# Mutating a minibinder against a bacterial SCP orthologue domain

The surface this binder covers is built around a stretch of β-strand, flanked by a helix, several loops and the target's N-terminal segment. It mixes hydrophobic side chains and accessible backbone with many charged groups. The target is an SCP orthologue domain-containing protein from Actinomycetota, and the binder is a helical minibinder of 63 residues.

Target sequence: MPARRRTDPEAGREALARWKADPASSGRTTTATAVRATLEELAERAPGHSVEVRVAPHGVVQCVEGPRHTRGTPPNVVETDAATWLSLAIGDLSWDDAVSAGRVRASGSRADLSALLPIVPASSLSSTL

Starting binder: DDYYESRRNFRRYSRRLRRAIRRDPNPSLEMFYNWYRFFRGRGFEFPEFAKDYTLRRYGIYFI

Here is the predicted structure of the unmutated complex.
């Protein structure tokens, strides 16, 4: 049964636009909303359980079709912080640059999200500030 | 595949997780990642009480 709990898509896009406009001034609630909405969108576009994406401290999701792992150490994990994740999600930072700079820790052969990014291109965000 | 059997399993697993939380005064975050993978890998949502707990205690929302 698919997950039914979602951040309101419009609230998510508004938070993401606010974060993009001024990341340094964005509060914890705005940042958390943007992170969770983009993680939910990722899982909707690439449903599955083979890759676990952790964006500390705000959220975690599973995505990408492939073998399921219900026990033991997950084979494919992506770990990063909120600012890095949101920059990737809007396309302001490339996946390869983020990994090379040590801003994303990706372990496992399926832990490459480059084909799924950006999630919400910056050009698609309305200028609301 | 059976709606009623699936619901019964979800309730049973949820009770086990609730009991695990009650028995451990300081549960590790790793325990919650293990249970998260357990539920999601079987096609279940992570239970609402567990999402609430991890959000309150660790600030992490398990989607």
């Amino acid at each position: 049964m698919p997950a039914r709990r979602r951040t309101d898509p419009e609230a998510g896009r508004e938070a993401l636009a606010r974060w993009k406009a001024d990341p340094a001034s964005s509060g914890r609630t705005t940042t958390a909303t943007a992170v969770r909405a983009t993680l939910e969108e990722l899982a909707e576009r690439a449903p599955g359980h083979s890759v676990e994406v952790r964006v500390a401290p705000h959220g975690v999701v599973q995505c990408v079709e492939g073998p399921r792992h219900t026990r033991g150490t997950p084979p494919n994990v992506v770990e990063t912080d909120a600012a890095t994740w949101l920059s990737l999600a809007i396309g302001d930072l490339s996946w390869d640059d983020a990994v090379s700079a040590g801003r994303v820790r990706a372990s496992g052969s399926r832990a490459d999200l480059s084909a799924l990014l950006p999630i919400v291109p910056a050009s698609s965000l309305s200028s609301t500030l | 595949d059976d709606y009623y059997e699936s619901r019964r399993n979800f309730r049973r697993y949820s009770r086990r997780l609730r009991r695990a939380i009650r028995r451990d005064p300081n549960p590790s975050l790793e325990m919650f990642y293990n249970w998260y993978r357990f539920f999601r890998g079987r096609g279940f949502e992570f239970p609402e009480f567990a999402k609430d707990y991890t959000l309150r205690r660790y600030g992490i929302y398990f989607i």

All structures and binding outcomes here come from computational prediction, not from measurement.

In the starting model, the binder's second helix lays Tyr33 and Tyr36 against the target's Val60. The binder's C-terminal tail, residues 60 to 63, forms backbone hydrogen bonds with the target's Pro57, His58 and Val60. Each trial mutates the best binder so far, called the parent sequence, and is compared with it.

## Trial 1: Tyr33→Trp, Arg40→Asn and Glu48→Tyr

These mutations together leave predicted affinity about the same. In the binder's second helix, Trp33 loses the tyrosine's packing on the target's Arg54 and Val60, while Asn40 still touches the target's His49 and adds a hydrogen bond to its Gln62. In the third helix, the binder's Tyr48 newly rests on the target's Arg4. Gains and losses may cancel, and the parent sequence stays.

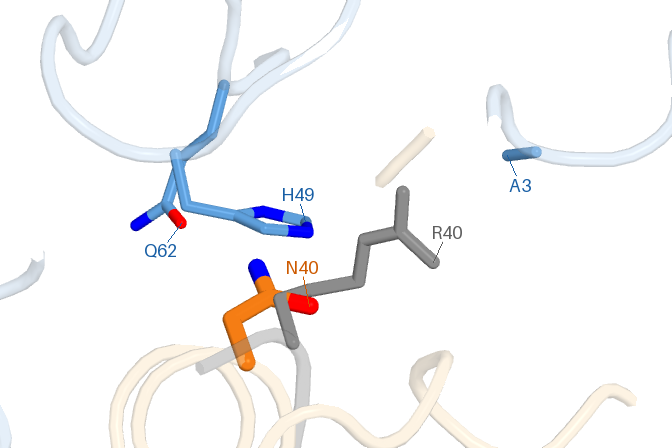
Arg40→Asn near the target's Ala3, His49 and Gln62, with the old side chain in gray, the new one in orange and target residues in blue. Dashes in these pictures mark polar contacts in a single prediction; only those that persist from model to model count as bonds in the text.

## Trial 2: Leu55→Asp

The modelled interaction is essentially unchanged. Leu55, in the binder's third helix, only grazes the target's Arg36, whereas aspartate forms salt bridges with both that residue and the target's Arg6. The charges match, but ion pairs must repay the cost of shedding water, which may explain why the mutation earns no place.

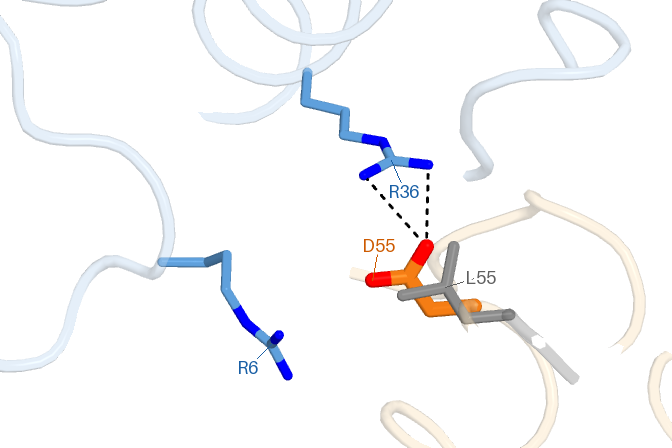
Leu55→Asp with the target's Arg6 and Arg36.

## Trial 3: Phe44→Tyr

Predicted affinity holds level. This binder loop position has no stable target contact as phenylalanine and merely brushes the target's Met1 as tyrosine. The added hydroxyl finds no steady partner on the target, and Phe44 stays.

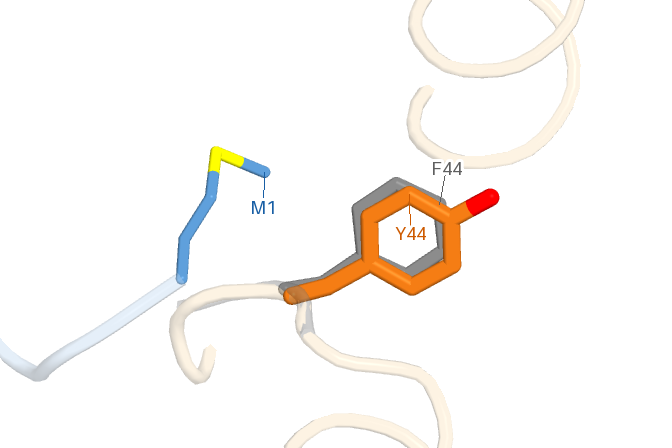
Phe44→Tyr beside the target's Met1.

## Trial 4: Arg40→His

Predicted affinity rises. The binder's arginine packs on the target's His49 and hydrogen-bonds to it through backbone. Histidine packs on and hydrogen-bonds to both His49 and Gln62 of the target, so a compact ring that can donate or accept hydrogen bonds seems to suit this polar spot.

Elsewhere, the binder's Glu48 gains a salt bridge with the target's Arg6, while its Arg37 and Gly41 lose hydrogen bonds to the target's Gly72 and Arg68. The His40 variant becomes the parent sequence.

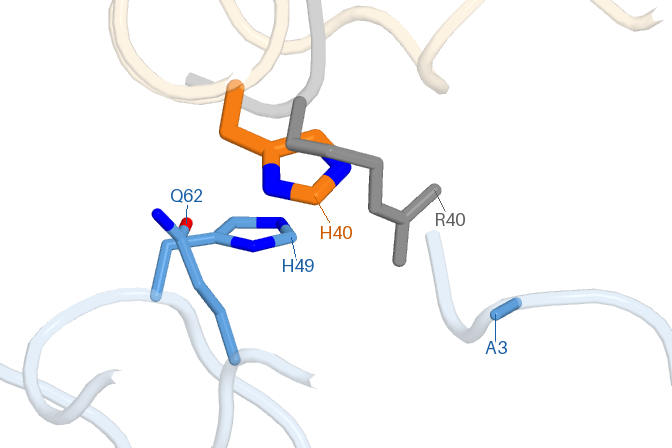
Arg40→His among the target's Ala3, His49 and Gln62.

## Trial 5: Arg37→Gly

Removing this side chain makes little difference to predicted affinity. From the binder's second helix, Arg37 forms a salt bridge with the target's Glu52 and packs on its Pro75, but also lies near its positively charged Arg54. Glycine gives up those contacts, and the binder's Tyr36 now packs on the target's Glu52. Attraction and repulsion may have been close to balance. Arg37 is retained.

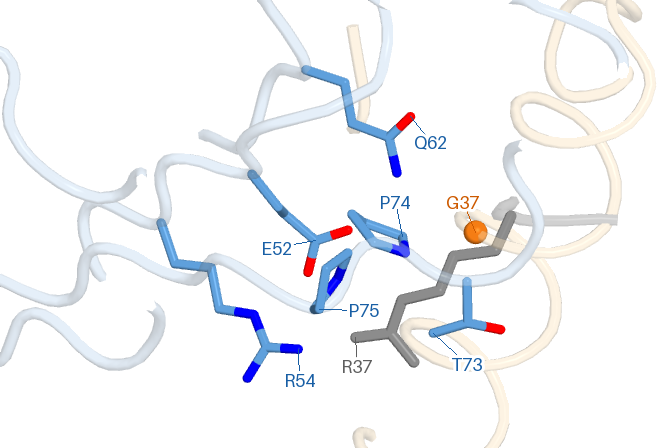
Arg37→Gly with the target's Glu52, Arg54, Gln62, Thr73, Pro74 and Pro75.

## Trial 6: Glu5→Arg

The modelled interaction is about as strong as before. Neither side chain makes steady contact with the target from this position in the binder's first helix, which probably explains why reversing the charge matters so little. The parent sequence is unchanged.

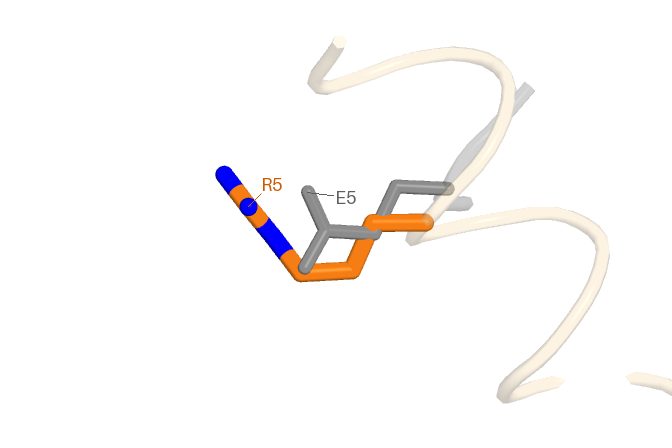
Glu5→Arg, with no target residue near enough to draw.

## Trial 7: Tyr4→Asp

Predicted affinity stays much the same. This first-helix position is also away from the target, whether it carries a ring or a carboxylate. The binder's Arg37 regains its hydrogen bond to the backbone of the target's Gly72, without evident benefit, and Tyr4 remains.

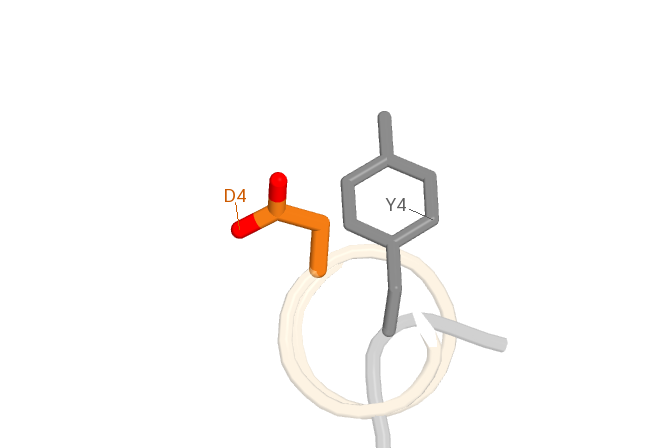
Tyr4→Asp, with no target residue within drawing range.

## Trial 8: Asp52→Gln

There is no clear shift in predicted affinity. Asp52, in the binder's third helix, forms a salt bridge with the target's Arg6, and neutral glutamine makes no lasting contact. The ion pair therefore looks dispensable in this setting, although the parent sequence keeps it.

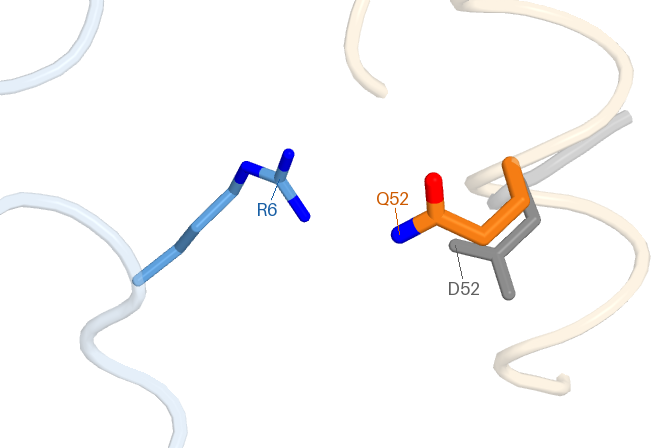
Asp52→Gln near the target's Arg6.

## Trial 9: His40→Arg, Ile60→Leu and Ile63→Val

With all three mutations, the modelled interaction gets stronger. In the binder's tail, Ile60 packs only on the target's Gly59, while leucine spreads across His58, Gly59 and Val60. The binder's smaller Val63 lets go of the target's Leu39 but keeps its packing on Glu40 and Val61 and its backbone hydrogen bond with Val60.

The binder's restored Arg40 trades histidine's hydrogen bonds for one to the backbone of the target's Gly48, and still packs on Gln62. Broader packing by the binder's Leu60 is a plausible source of the gain, but this trial cannot separate the mutations. All three enter the parent sequence.

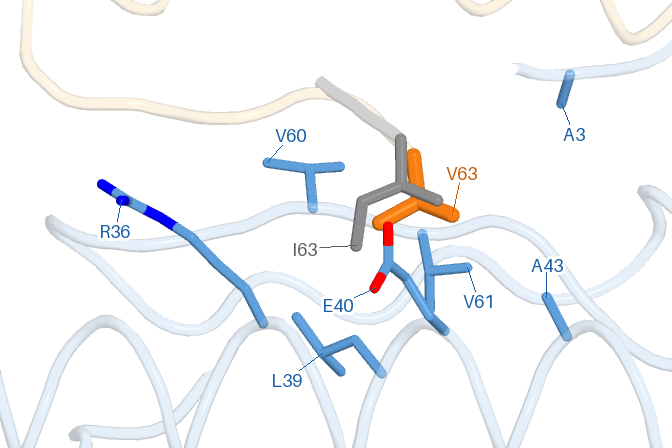
Ile63→Val with the target's Ala3, Arg36, Leu39, Glu40, Ala43, Val60 and Val61.

## Trial 10: Arg42→Tyr, Glu45→Asp and Tyr61→Val

Predicted affinity falls sharply. The binder's Tyr61 packs on the target's Arg6, Arg36 and Glu40. Valine preserves the tail's backbone hydrogen bonds but, of those side chains, reaches only Arg36. The binder's shorter Asp45 loses its loop contact with the target's Ala3, and its Tyr42 loses arginine's faint contacts with the target's Arg68 and Arg71.

An aromatic face can lie against long charged side chains, so losing the tyrosine ring may be costly, though the other mutations could share responsibility. None is kept.

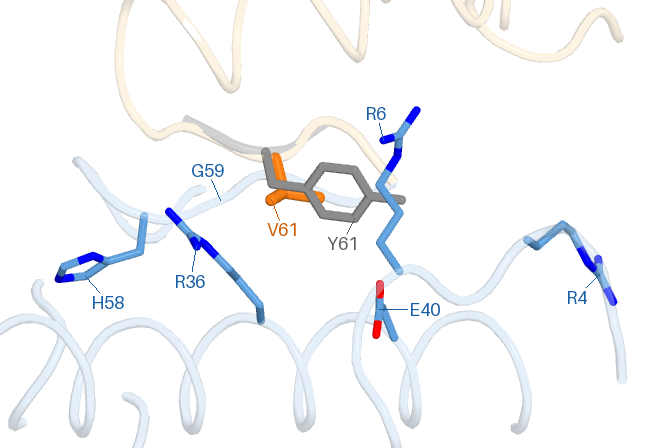
Tyr61→Val with the target's Arg4, Arg6, Arg36, Glu40, His58 and Gly59.

## Trial 11: Phe10→Ile, Arg40→Val and Leu60→Arg

This combination makes the modelled interaction weaker. The binder's Val40 packs on the target's His49, but its nonpolar side chain cannot replace arginine's hydrogen bond to Gly48. The binder's Arg60 hydrogen-bonds to the backbone of the target's Pro57 and packs on Pro57 and Gly59, giving up leucine's contacts with His58 and Val60. Position 10, in the first helix, has no steady target contact either way. The cause is unresolved, and the parent sequence stands.

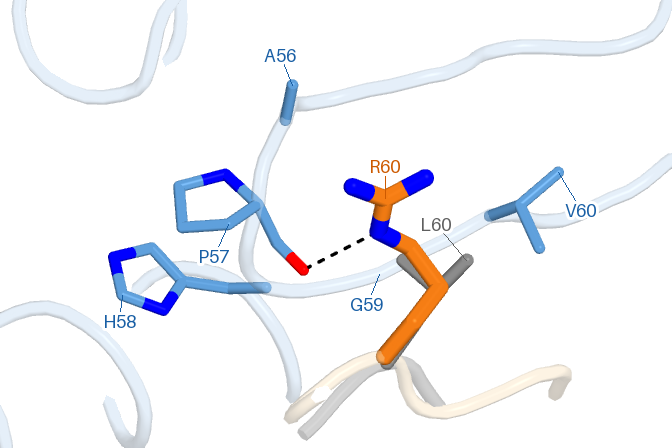
Leu60→Arg along the target's Ala56 to Val60.

## Trial 12: Glu48→Leu

Predicted affinity hardly moves. In this parent sequence, the binder's Glu48 only skims the target's Arg4, and leucine makes no stable contact. There seems to be little to lose here, and the glutamate stays.

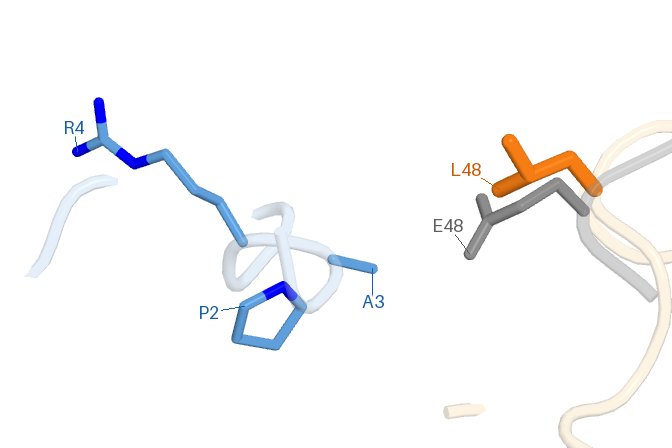
Glu48→Leu near the target's Pro2, Ala3 and Arg4.

## Trial 13: Arg40→Lys, Asp52→Glu and Leu60→Lys

A large decrease in predicted affinity follows. The binder's Lys40 keeps packing on the target's Gln62 but loses the hydrogen bond to Gly48, and the binder's Glu52 fails to maintain the salt bridge with the target's Arg6. In the tail, Lys60 hydrogen-bonds to the backbone of the target's Pro57 but packs only on Gly59.

Losing the salt bridge was harmless in trial 8, which points tentatively to binder positions 40 and 60. Conserving charge, as two of these mutations do, does not guarantee conserved contacts. The set is discarded.

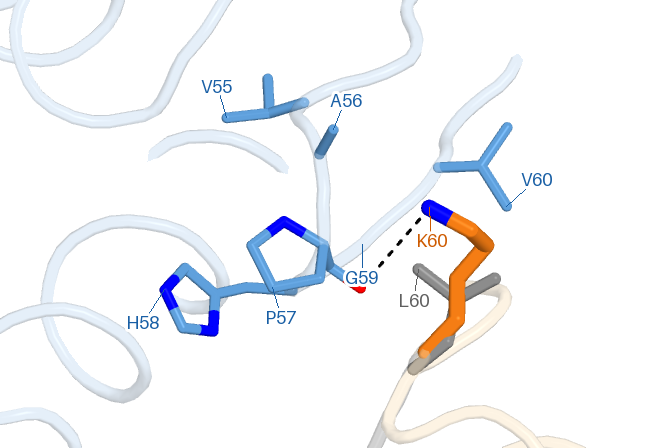
Leu60→Lys along the target's Val55 to Val60.

## Trial 14: Gly41→Ser

The modelled interaction neither strengthens nor weakens appreciably. Gly41, late in the binder's second helix, lightly touches the target's His49 and residues 68 to 70. Serine makes a backbone hydrogen bond to the target's Arg68, as glycine itself does in the starting model. It appears to add little, and is not carried forward.

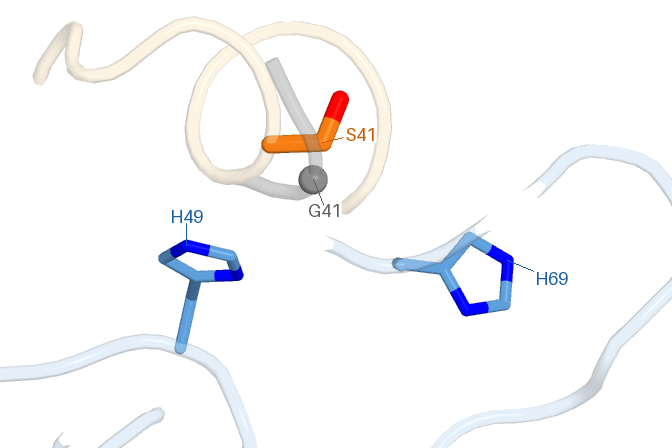
Gly41→Ser near the target's His49 and His69.

## Trial 15: Leu60→Phe

Predicted affinity increases. The binder's phenylalanine keeps leucine's packing on the target's His58, Gly59 and Val60 and extends it to Pro57. A broad, flat ring probably fits well over this stretch, where glycine leaves the backbone uncovered.

The binder's Tyr61 also gains a hydrogen bond to the target's Glu40, and its Glu48 and Lys51 pick up contacts with the target's Arg6, although its Tyr36 slips off the target's Val61. Phe60 joins the parent sequence.

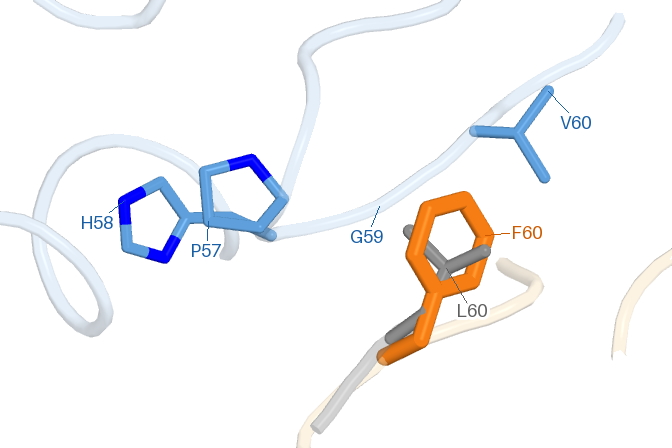
Leu60→Phe against the target's Pro57, His58, Gly59 and Val60.

## Trial 16: Phe60→Ile

The modelled interaction gets much weaker. The binder's isoleucine packs only on the target's Gly59, losing Pro57, His58 and Val60. Both side chains are hydrophobic, so this single mutation suggests that shape matters: a β-branched residue apparently cannot cover the surface that the ring spans. Phe60 stays.

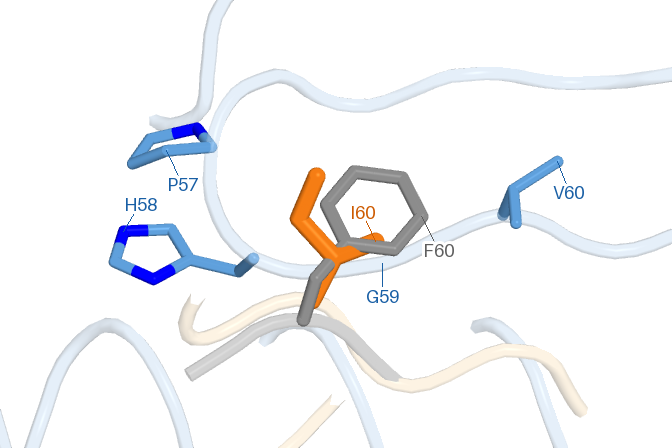
Phe60→Ile against the target's Pro57, His58, Gly59 and Val60.

## The final design

The best design is the one from trial 15: DDYYESRRNFRRYSRRLRRAIRRDPNPSLEMFYNWYRFFRGRGFEFPEFAKDYTLRRYGFYFV

Its predicted affinity is far higher than that of the starting binder, and its interface is modelled with confidence. Because position 40 returns to arginine, it differs from the start only by Ile60→Phe and Ile63→Val.

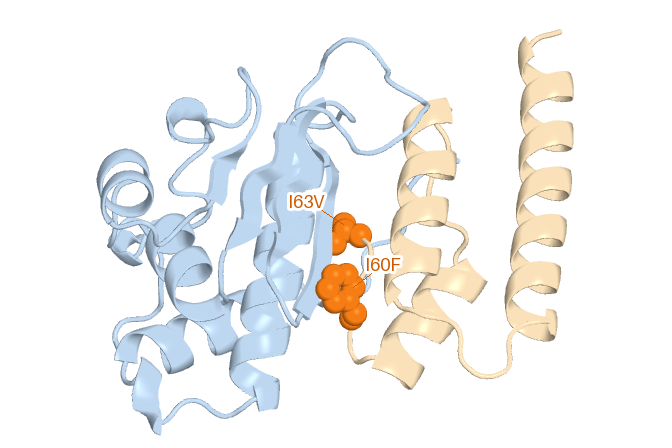
The whole final complex, with the target in pale blue, the binder in pale orange and side chains that differ from the start as orange spheres.

## What this target wants from a binder

The predictions favor a tail that pairs its backbone with the target's His58 and Val60 and packs closely around them. The clearest preference is at binder position 60, where phenylalanine, spanning the target's Pro57 to Val60, outperforms leucine and isoleucine. Binder Tyr61 lies against the target's Arg6, Arg36 and Glu40 and seems worth preserving. Binder Phe62 covers the target's Val60, and a small hydrophobic residue at position 63 fits against its Val61.

In the binder's second helix, Tyr33 and Tyr36 also cover the target's Val60, though neither is tested alone. Position 40 appears to suit a hydrogen-bonding side chain near the target's Gly48, His49 and Gln62. Histidine beats arginine in the direct comparison, yet arginine serves in the best design.

The predictions argue against isoleucine at binder position 60. Less certainly, since these appear only in combinations, they disfavor arginine or lysine there, valine at 61, and valine or lysine at 40. Adding or removing salt bridges at binder positions 37, 52 and 55 barely changes predicted affinity, so the modelled gains are better sought in closely fitted packing along the tail.